Redesigning a minibinder against a DUF6314 family protein

Target, a DUF6314 family protein from Rhodobacterales (possibly a single domain of it): MTRTPEDFVGRWSLQRTIRDQLNGQHGALAGNATFTQVDATRLTYDETGTLTLENGVHLEATRQYLWTFSPDLVTVTFSDGGLFHQFVPSDHAIGTDHPCGGDFYKVRYDFTTWPRWTAVWTVTGPRKNYVSTSIYAPMPSPP

Starting minibinder, 91 residues: QPPESLGDSDPEKIKQVRNNLRKIAKNVEGASAEENDDGELVFTYNPEEDKFELKMSENGDMILQDLGPEVFVPLARFINKALDEDFEFKQ

Predicted complex (target, then binder):
Amino acid sequence: MTRTPEDFVGRWSLQRTIRDQLNGQHGALAGNATFTQVDATRLTYDETGTLTLENGVHLEATRQYLWTFSPDLVTVTFSDGGLFHQFVPSDHAIGTDHPCGGDFYKVRYDFTTWPRWTAVWTVTGPRKNYVSTSIYAPMPSPP
Amino acid sequence: QPPESLGDSDPEKIKQVRNNLRKIAKNVEGASAEENDDGELVFTYNPEEDKFELKMSENGDMILQDLGPEVFVPLARFINKALDEDFEFKQ
């Protein structure tokens, strides 16, 4: 099943865990993500939530991307326009590797349980070895 | 649940954390700290790899803008260093 811009538009609850295997630090974010349609092929992604560090520190965290849909391909860019990754929006999607300095960022999307879906980031490098798991579920609409 | 980012609103602890973030900014390549017109300390970390902006209000509330890709590791390190009462860079 190929996902379309219409599948994503709206508000999503977001639960994320971050497990740092190298330093033994963990984090969690609870919040929401909103896809807003800019035009027929482009959605803004806006995420906000409370990030909790292992020591109990809480902070508001925000993140923004642009998702551009072409036939059978999604291109994800950072807010400054830089390329982040691309993926085919089908049941299991492996994004293109994002090399950044000496680190590698790999994502795996799972849309098989739609409308609940996940994104798992694995980050490896000389000083990084961590996994970030994000679980998205649709937000209830007001009656 | 919005407890204060640093726990209690202890003005001395908030001042300590703000000062420690300024010290980190002076000693870490790619980091900077500036106070904006609203009195917030704006800590920016922008090496080529991990980009974020952390704003800390005078009340100690913190807002992270993650500019990507994933910034958790350096963020956690800087926050933990800033909370250390005896924090200093050895020279």

The site lay mostly on the target's strands. In the starting model, the binder's fourth strand paired with the target backbone at Glu60 and Thr62. The loop after it reached target Phe78, Phe84, Tyr105 and Tyr130, and the binder's second helix lay across target Ile18, Leu53 and Val57. Another binder loop approached target Cys100 and Asp103.

All structures and effects on binding here were computed, and none was checked by experiment. Each round added substitutions to the current lead, the best design up to that point.

1. Q65K, L67R and F72H were applied to the starting design. Binder Gln65 and Leu67 had only grazed the target, while Phe72 had rested on target Ile18, Leu53 and Gln25 through Gly27. The set was predicted to be tolerated, without gain, and the lead stayed. Arg67 formed a salt bridge with target Asp80, and His72 kept Ile18 and hydrogen-bonded to the target's Gln25 backbone. These polar contacts may have offset the loss of hydrophobic packing.

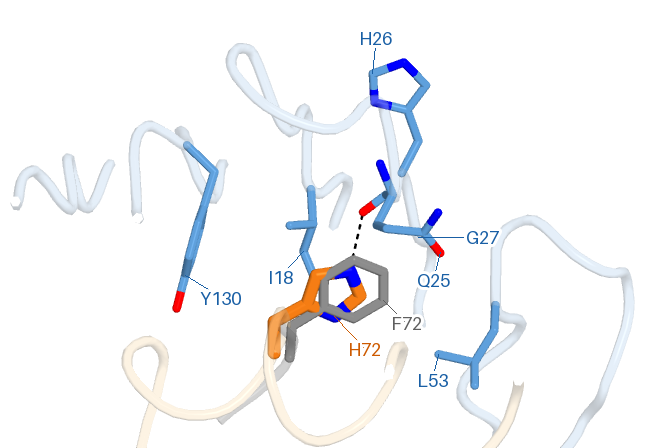
F72H beside target Ile18, Gln25, Leu53 and Tyr130, with the old side chain gray, the new one orange and target residues blue. Here and below, any dashes link polar atoms that lie close in one sampled model; the text follows the consensus of the predictions, so the two can differ.

2. L67F and L75F introduced two aromatic rings. Binder Leu67 had skimmed target Phe78 and Ser79, and Leu75 had leaned on target Leu59. The variant scored far below the current lead. Phe67 now sat against target Ile18, Leu51 and Ala61, and Phe75 against Leu51 and Leu59. With both rings converging on target Leu51, crowding may have outweighed the added contact.

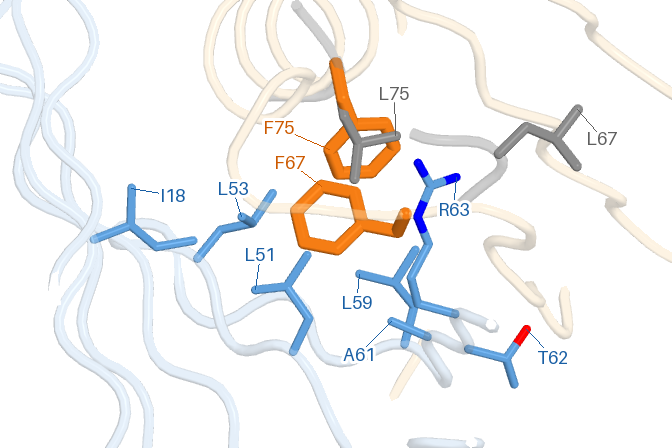
L67F and L75F near target Ile18, Leu51, Leu59 and Ala61, with the old binder laid onto the new pose.

3. A76P, R77Q and L83A all fell in the binder's second helix. Ala76 and Leu83 had made marginal contacts, and Arg77 had sat near the like-charged target Arg127. Predicted binding was much weaker. Pro76 met target Leu53, Gln77 shed the repulsion, and Ala83 lost touch with the target. Proline lacks the backbone NH that a helix needs, so distortion was a plausible cause, though it was not tested alone.

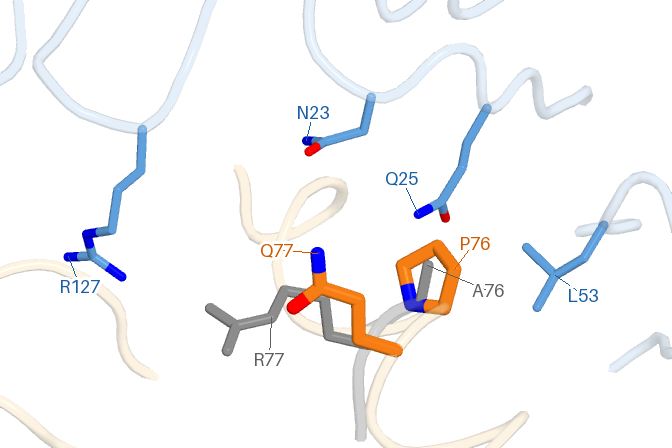
A76P and R77Q with target Asn23, Gln25, Leu53 and Arg127.

4. P47Y and E49S came next. Binder Pro47 had no lasting target contact, while Glu49 had lain on target Cys100 and Gly101, near the negative Asp103. This design scored above the current lead and replaced it. Tyr47 stayed off the interface, but Ser49 hydrogen-bonded to target Asp103, Tyr105 and Lys128. Exchanging a repelled carboxylate for a small hydroxyl that could both donate and accept probably helped, although the two substitutions were never separated.

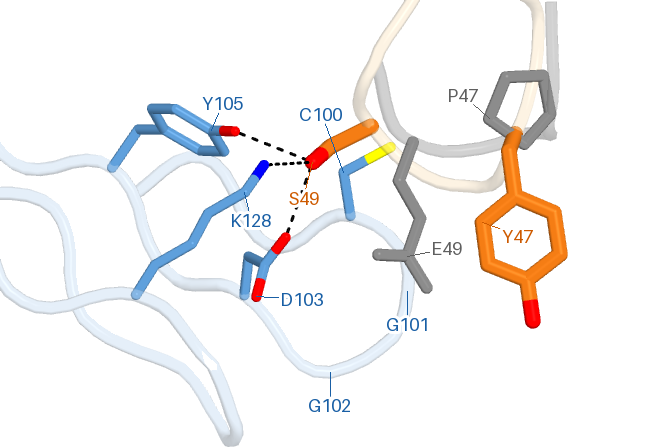
E49S and P47Y with target Cys100, Asp103, Tyr105 and Lys128.

5. E4I, M62L and G68F were combined. Binder Glu4 and Met62 had made backbone hydrogen bonds to target His58 and Glu60 respectively, and Gly68 had brushed target Tyr65 and Phe78. The combination was predicted to be severely damaging. Both backbone bonds survived, and Phe68 reached target Phe78, Cys100 and Tyr105, while binder Pro69 lost target His98. The loop may have needed glycine's small size or flexibility.

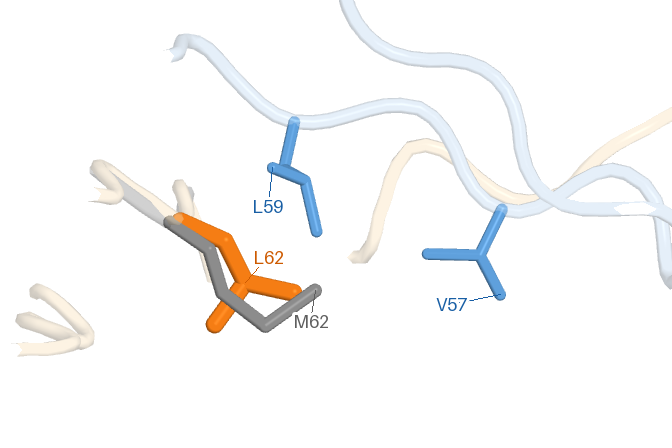
M62L beside target Val57 and Leu59.

6. P3I, E4Y and I79M altered the binder's N-terminus and second helix. Pro3 had lightly touched target Gly56 and His58, Glu4 had paired with the His58 backbone, and Ile79 had contacted target Leu53. The result scored below the current lead. Met79 kept Leu53, but Ile3 made no stable contact, and Tyr4 lay on target Val57 without the backbone bond. A looser N-terminal attachment was one possible explanation.

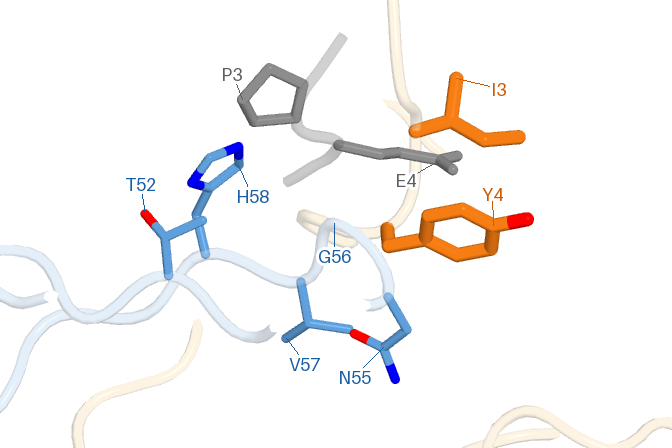
E4Y and P3I near target Gly56, Val57 and His58.

7. S57D, D66I and E70D rearranged the binder's acidic groups. Ser57 had been clear of the target, Asp66 and Glu70 had both formed salt bridges with target Arg63, and Glu70 had also touched target Tyr130. The variant was predicted to bind more tightly and became the lead. Asp57 made no contact. Ile66 kept its backbone bond to target Thr62 and its packing against Arg63, while the shorter Asp70 retained the salt bridge and hydrogen-bonded to Tyr130. One acid apparently sufficed for Arg63, and isoleucine's preference for strands may also have helped.

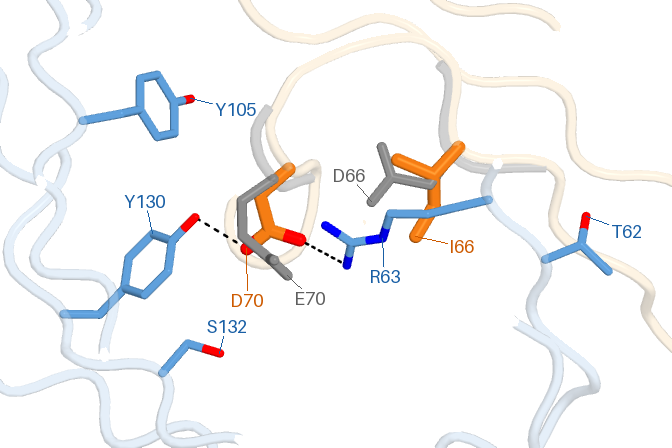
E70D and D66I with target Thr62, Arg63 and Tyr130.

8. F72Y and R77M returned to the binder's second helix, where Phe72 had covered target Ile18 and Gln25 through Gly27, and Arg77 no longer had a steady partner. The pair scored level with the current lead and was not kept. Tyr72 added hydrogen bonds to the target backbone from Gln25 to Gly27, and Met77 made no contact. The new bonds may only have repaid the cost of taking a hydroxyl out of water.

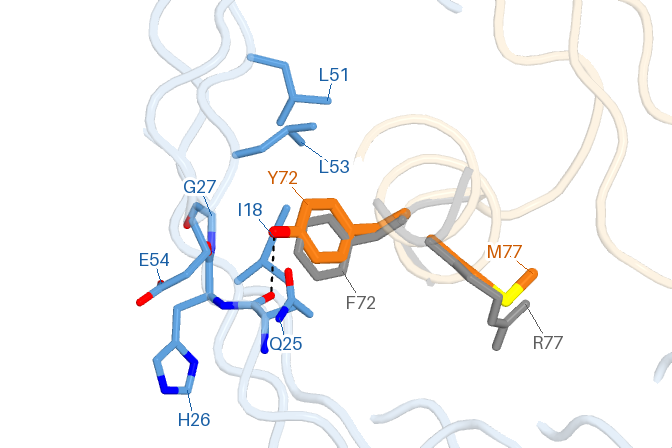
F72Y and R77M with target Ile18, Gln25, His26 and Gly27.

9. L54F, I63N and L64S changed the binder's third and fourth strands. Leu54 and Ile63 had barely reached the target, whereas Leu64 had packed against target Leu59 and Ala61 and paired with the Glu60 and Thr62 backbone. Binding was predicted to be far weaker. Phe54 met target Leu59 and Asn63 met Glu60, but Ser64 kept only the backbone bonds. Losing leucine's hydrophobic bulk, and placing two weaker strand formers side by side, probably undermined the pairing.

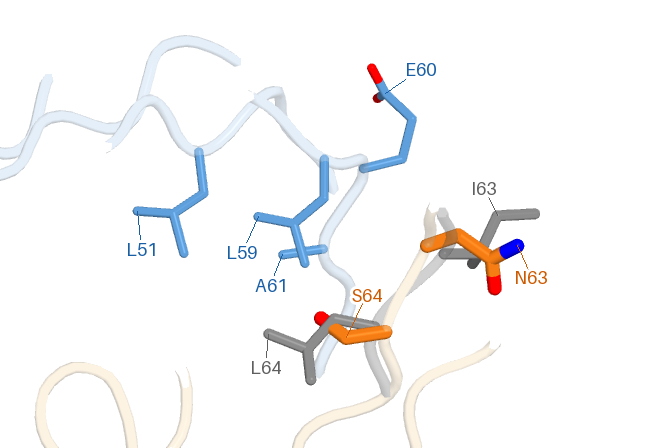
L64S and I63N against target Leu59, Glu60 and Ala61.

10. Q65Y, A76L and N80I made three binder positions more hydrophobic. Gln65 and Ala76 had been in slight contact, and Asn80 had hydrogen-bonded to target Gln25 and Asn55. These substitutions were predicted to be damaging. Tyr65, Leu76 and Ile80 packed against target Thr62, Gln25 and Leu53 respectively, but Asn80's bonds disappeared, as did the backbone bond between binder Met62 and target Glu60. The extra bulk may have disturbed the strand pairing.

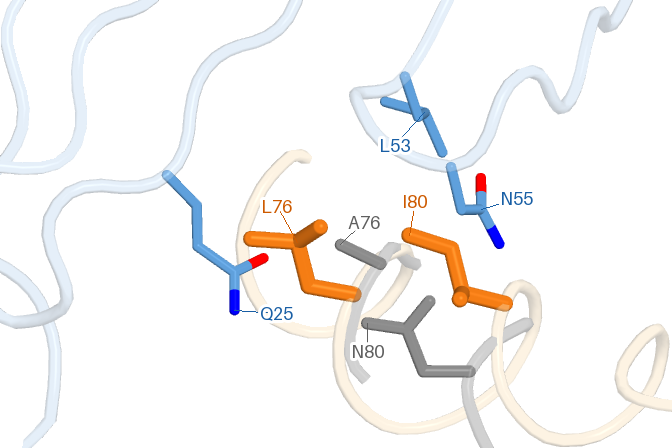
N80I and A76L near target Gln25, Leu53 and Asn55.

11. S49Y, A76I and I79K were tried together. Binder Ser49 had bonded to target Asp103, Tyr105 and Lys128, Ala76 had grazed target Gln25 and Leu53, and Ile79 had rested on target Leu53 and Val57. The design fell below the current lead. Ile76 made fuller contact, but Tyr49 touched only target Cys100, and Lys79 put a charge against two hydrophobic side chains. Either the lost hydrogen bonds or the unpartnered charge could have been responsible.

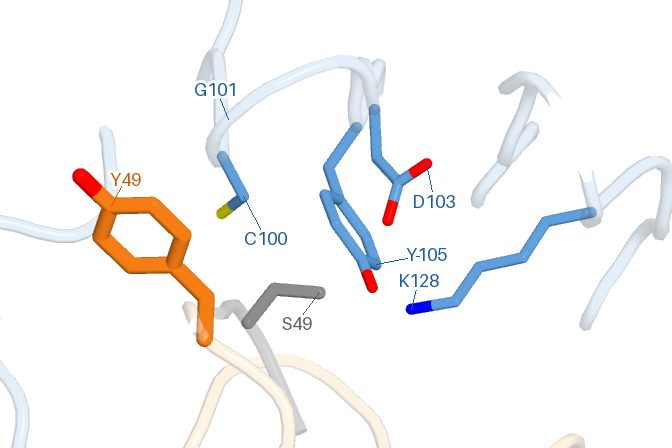
S49Y beside target Cys100, Asp103, Tyr105 and Lys128.

12. K51F and I63V replaced binder Lys51, which had no regular partner, and Ile63, which had just reached target Glu60. Predicted binding was essentially unchanged, so the lead stood. Phe51 stayed off the target and Val63 packed against Glu60. Valine, like isoleucine, is beta-branched, which likely preserved the strand.

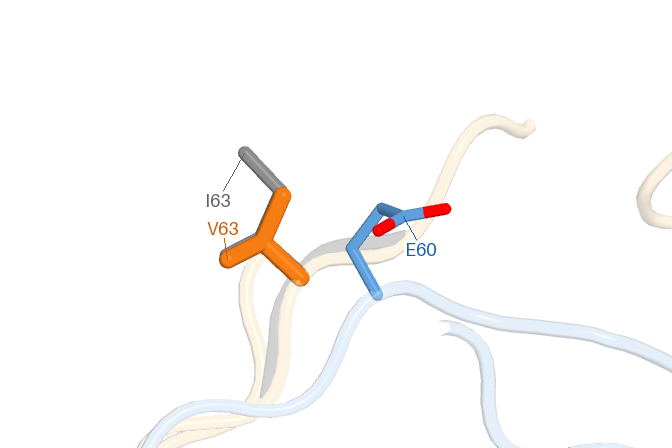
I63V next to target Glu60.

13. E4S and L75M involved two light contacts, binder Glu4 with target Gly56 through His58 and binder Leu75 with target Leu51 and Leu59. The pair was predicted to be tolerated but offered no advantage and was dropped. Both new residues remained peripheral, while binder Ser5 gained hydrogen bonds to the target's His58 backbone. Flexible methionine may have fitted more easily than the phenylalanine of round 2.

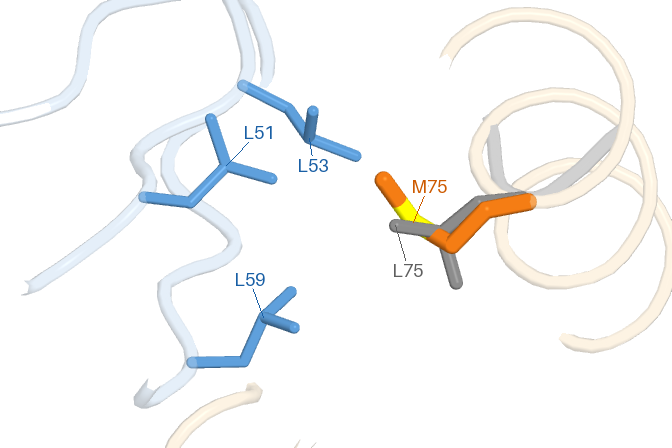
L75M among target Leu51, Leu53 and Leu59.

14. E4D and F72M shortened binder Glu4, loosely placed near target His58, and removed the Phe72 ring from target Ile18 and Gln25 through Gly27. The variant scored about the same as the current lead, which stayed. Asp4 made a backbone hydrogen bond to target His58, and Met72 contacted target Ile18 and Leu53. Position 72 evidently did not require a ring, and every residue tried there kept Ile18.

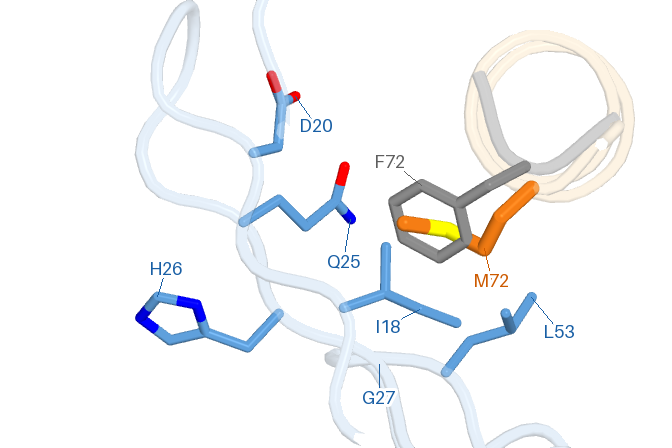
F72M with target Ile18, Gln25 and Leu53.

15. E4K, N59E and I63R changed three charges on the binder. Glu4 had skimmed target Gly56 through His58, Asn59 had no steady contact, and Ile63 had brushed target Glu60. The set was predicted to be advantageous and became the lead. The new side chains touched little, but binder Pro2 settled on target Glu60, and Pro3 on target Thr50 and His58. A better seated N-terminus, or longer-range attraction between Arg63 and target Glu60, may have contributed, though the contacts did not single out any substitution.

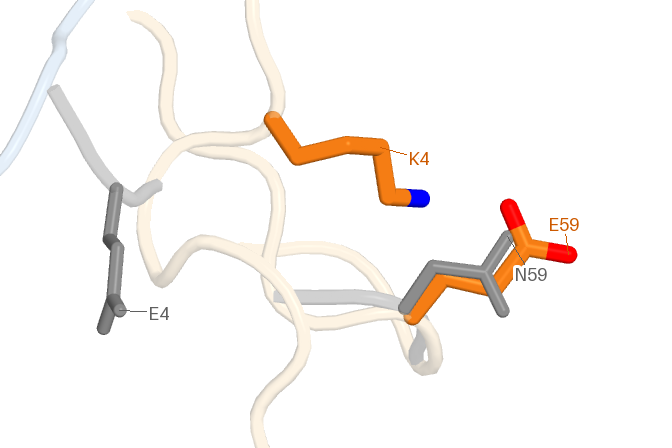
E4K and N59E, with the old binder laid onto the new pose and no target residue close enough to draw.

16. N19D, L41V and L67Y changed two binder residues away from the interface, plus Leu67, which had grazed target Phe78. The design scored on a par with the current lead and was not adopted. Asp19 and Val41 made no contact, and Tyr67 only skimmed target Phe78 and Ser79. Binder Asp70 lost its salt bridge to target Arg63, while Pro69 gained a backbone bond to target Tyr65, perhaps in compensation. A ring at 67 was thus acceptable here, where it stayed peripheral.

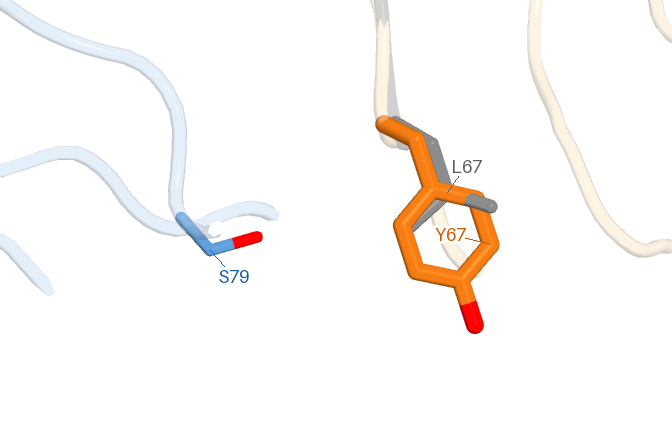
L67Y near target Ser79.

The best design came from round 15 and carried E4K, P47Y, E49S, S57D, N59E, I63R, D66I and E70D. It scored far above the start, with a confidently predicted interface.

Final sequence: QPPKSLGDSDPEKIKQVRNNLRKIAKNVEGASAEENDDGELVFTYNYESDKFELKMDEEGDMRLQILGPDVFVPLARFINKALDEDFEFKQ

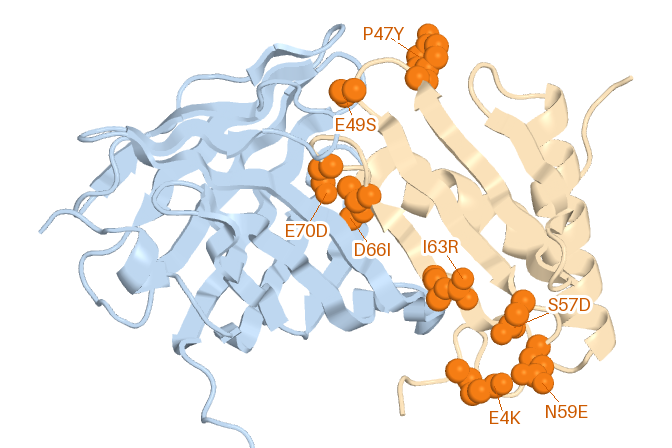
The whole final complex, with the target pale blue, the binder pale orange and side chains that differ from the start shown as orange spheres.

The predictions favored a binder strand, residues 62 to 66, paired with target Glu60 and Thr62, with hydrophobic side chains at 62, 64 and 66. They favored Gly68 and Pro69 beside the target's aromatic cluster, a short acid at 70 for target Arg63 and Tyr130, and a small hydroxyl at 49 for target Asp103, Tyr105 and Lys128. The helix was best served by a sizeable residue at 72 over target Ile18 (Phe, Tyr, His or Met), alanine at 76, isoleucine at 79 against target Leu53 and Val57, and asparagine at 80 for target Asn55. Binder Pro3 and Ser5 held the N-terminus against target His58.

Because substitutions came in groups, the cautions are inferences. The predictions disfavored sets that put bulk at binder positions 49, 68 or 76, paired rings at 67 and 75, proline within the helix, serine at 64 or lysine at 79. Added hydrophobic contact often accompanied weaker predicted binding, so it was a poor guide on its own.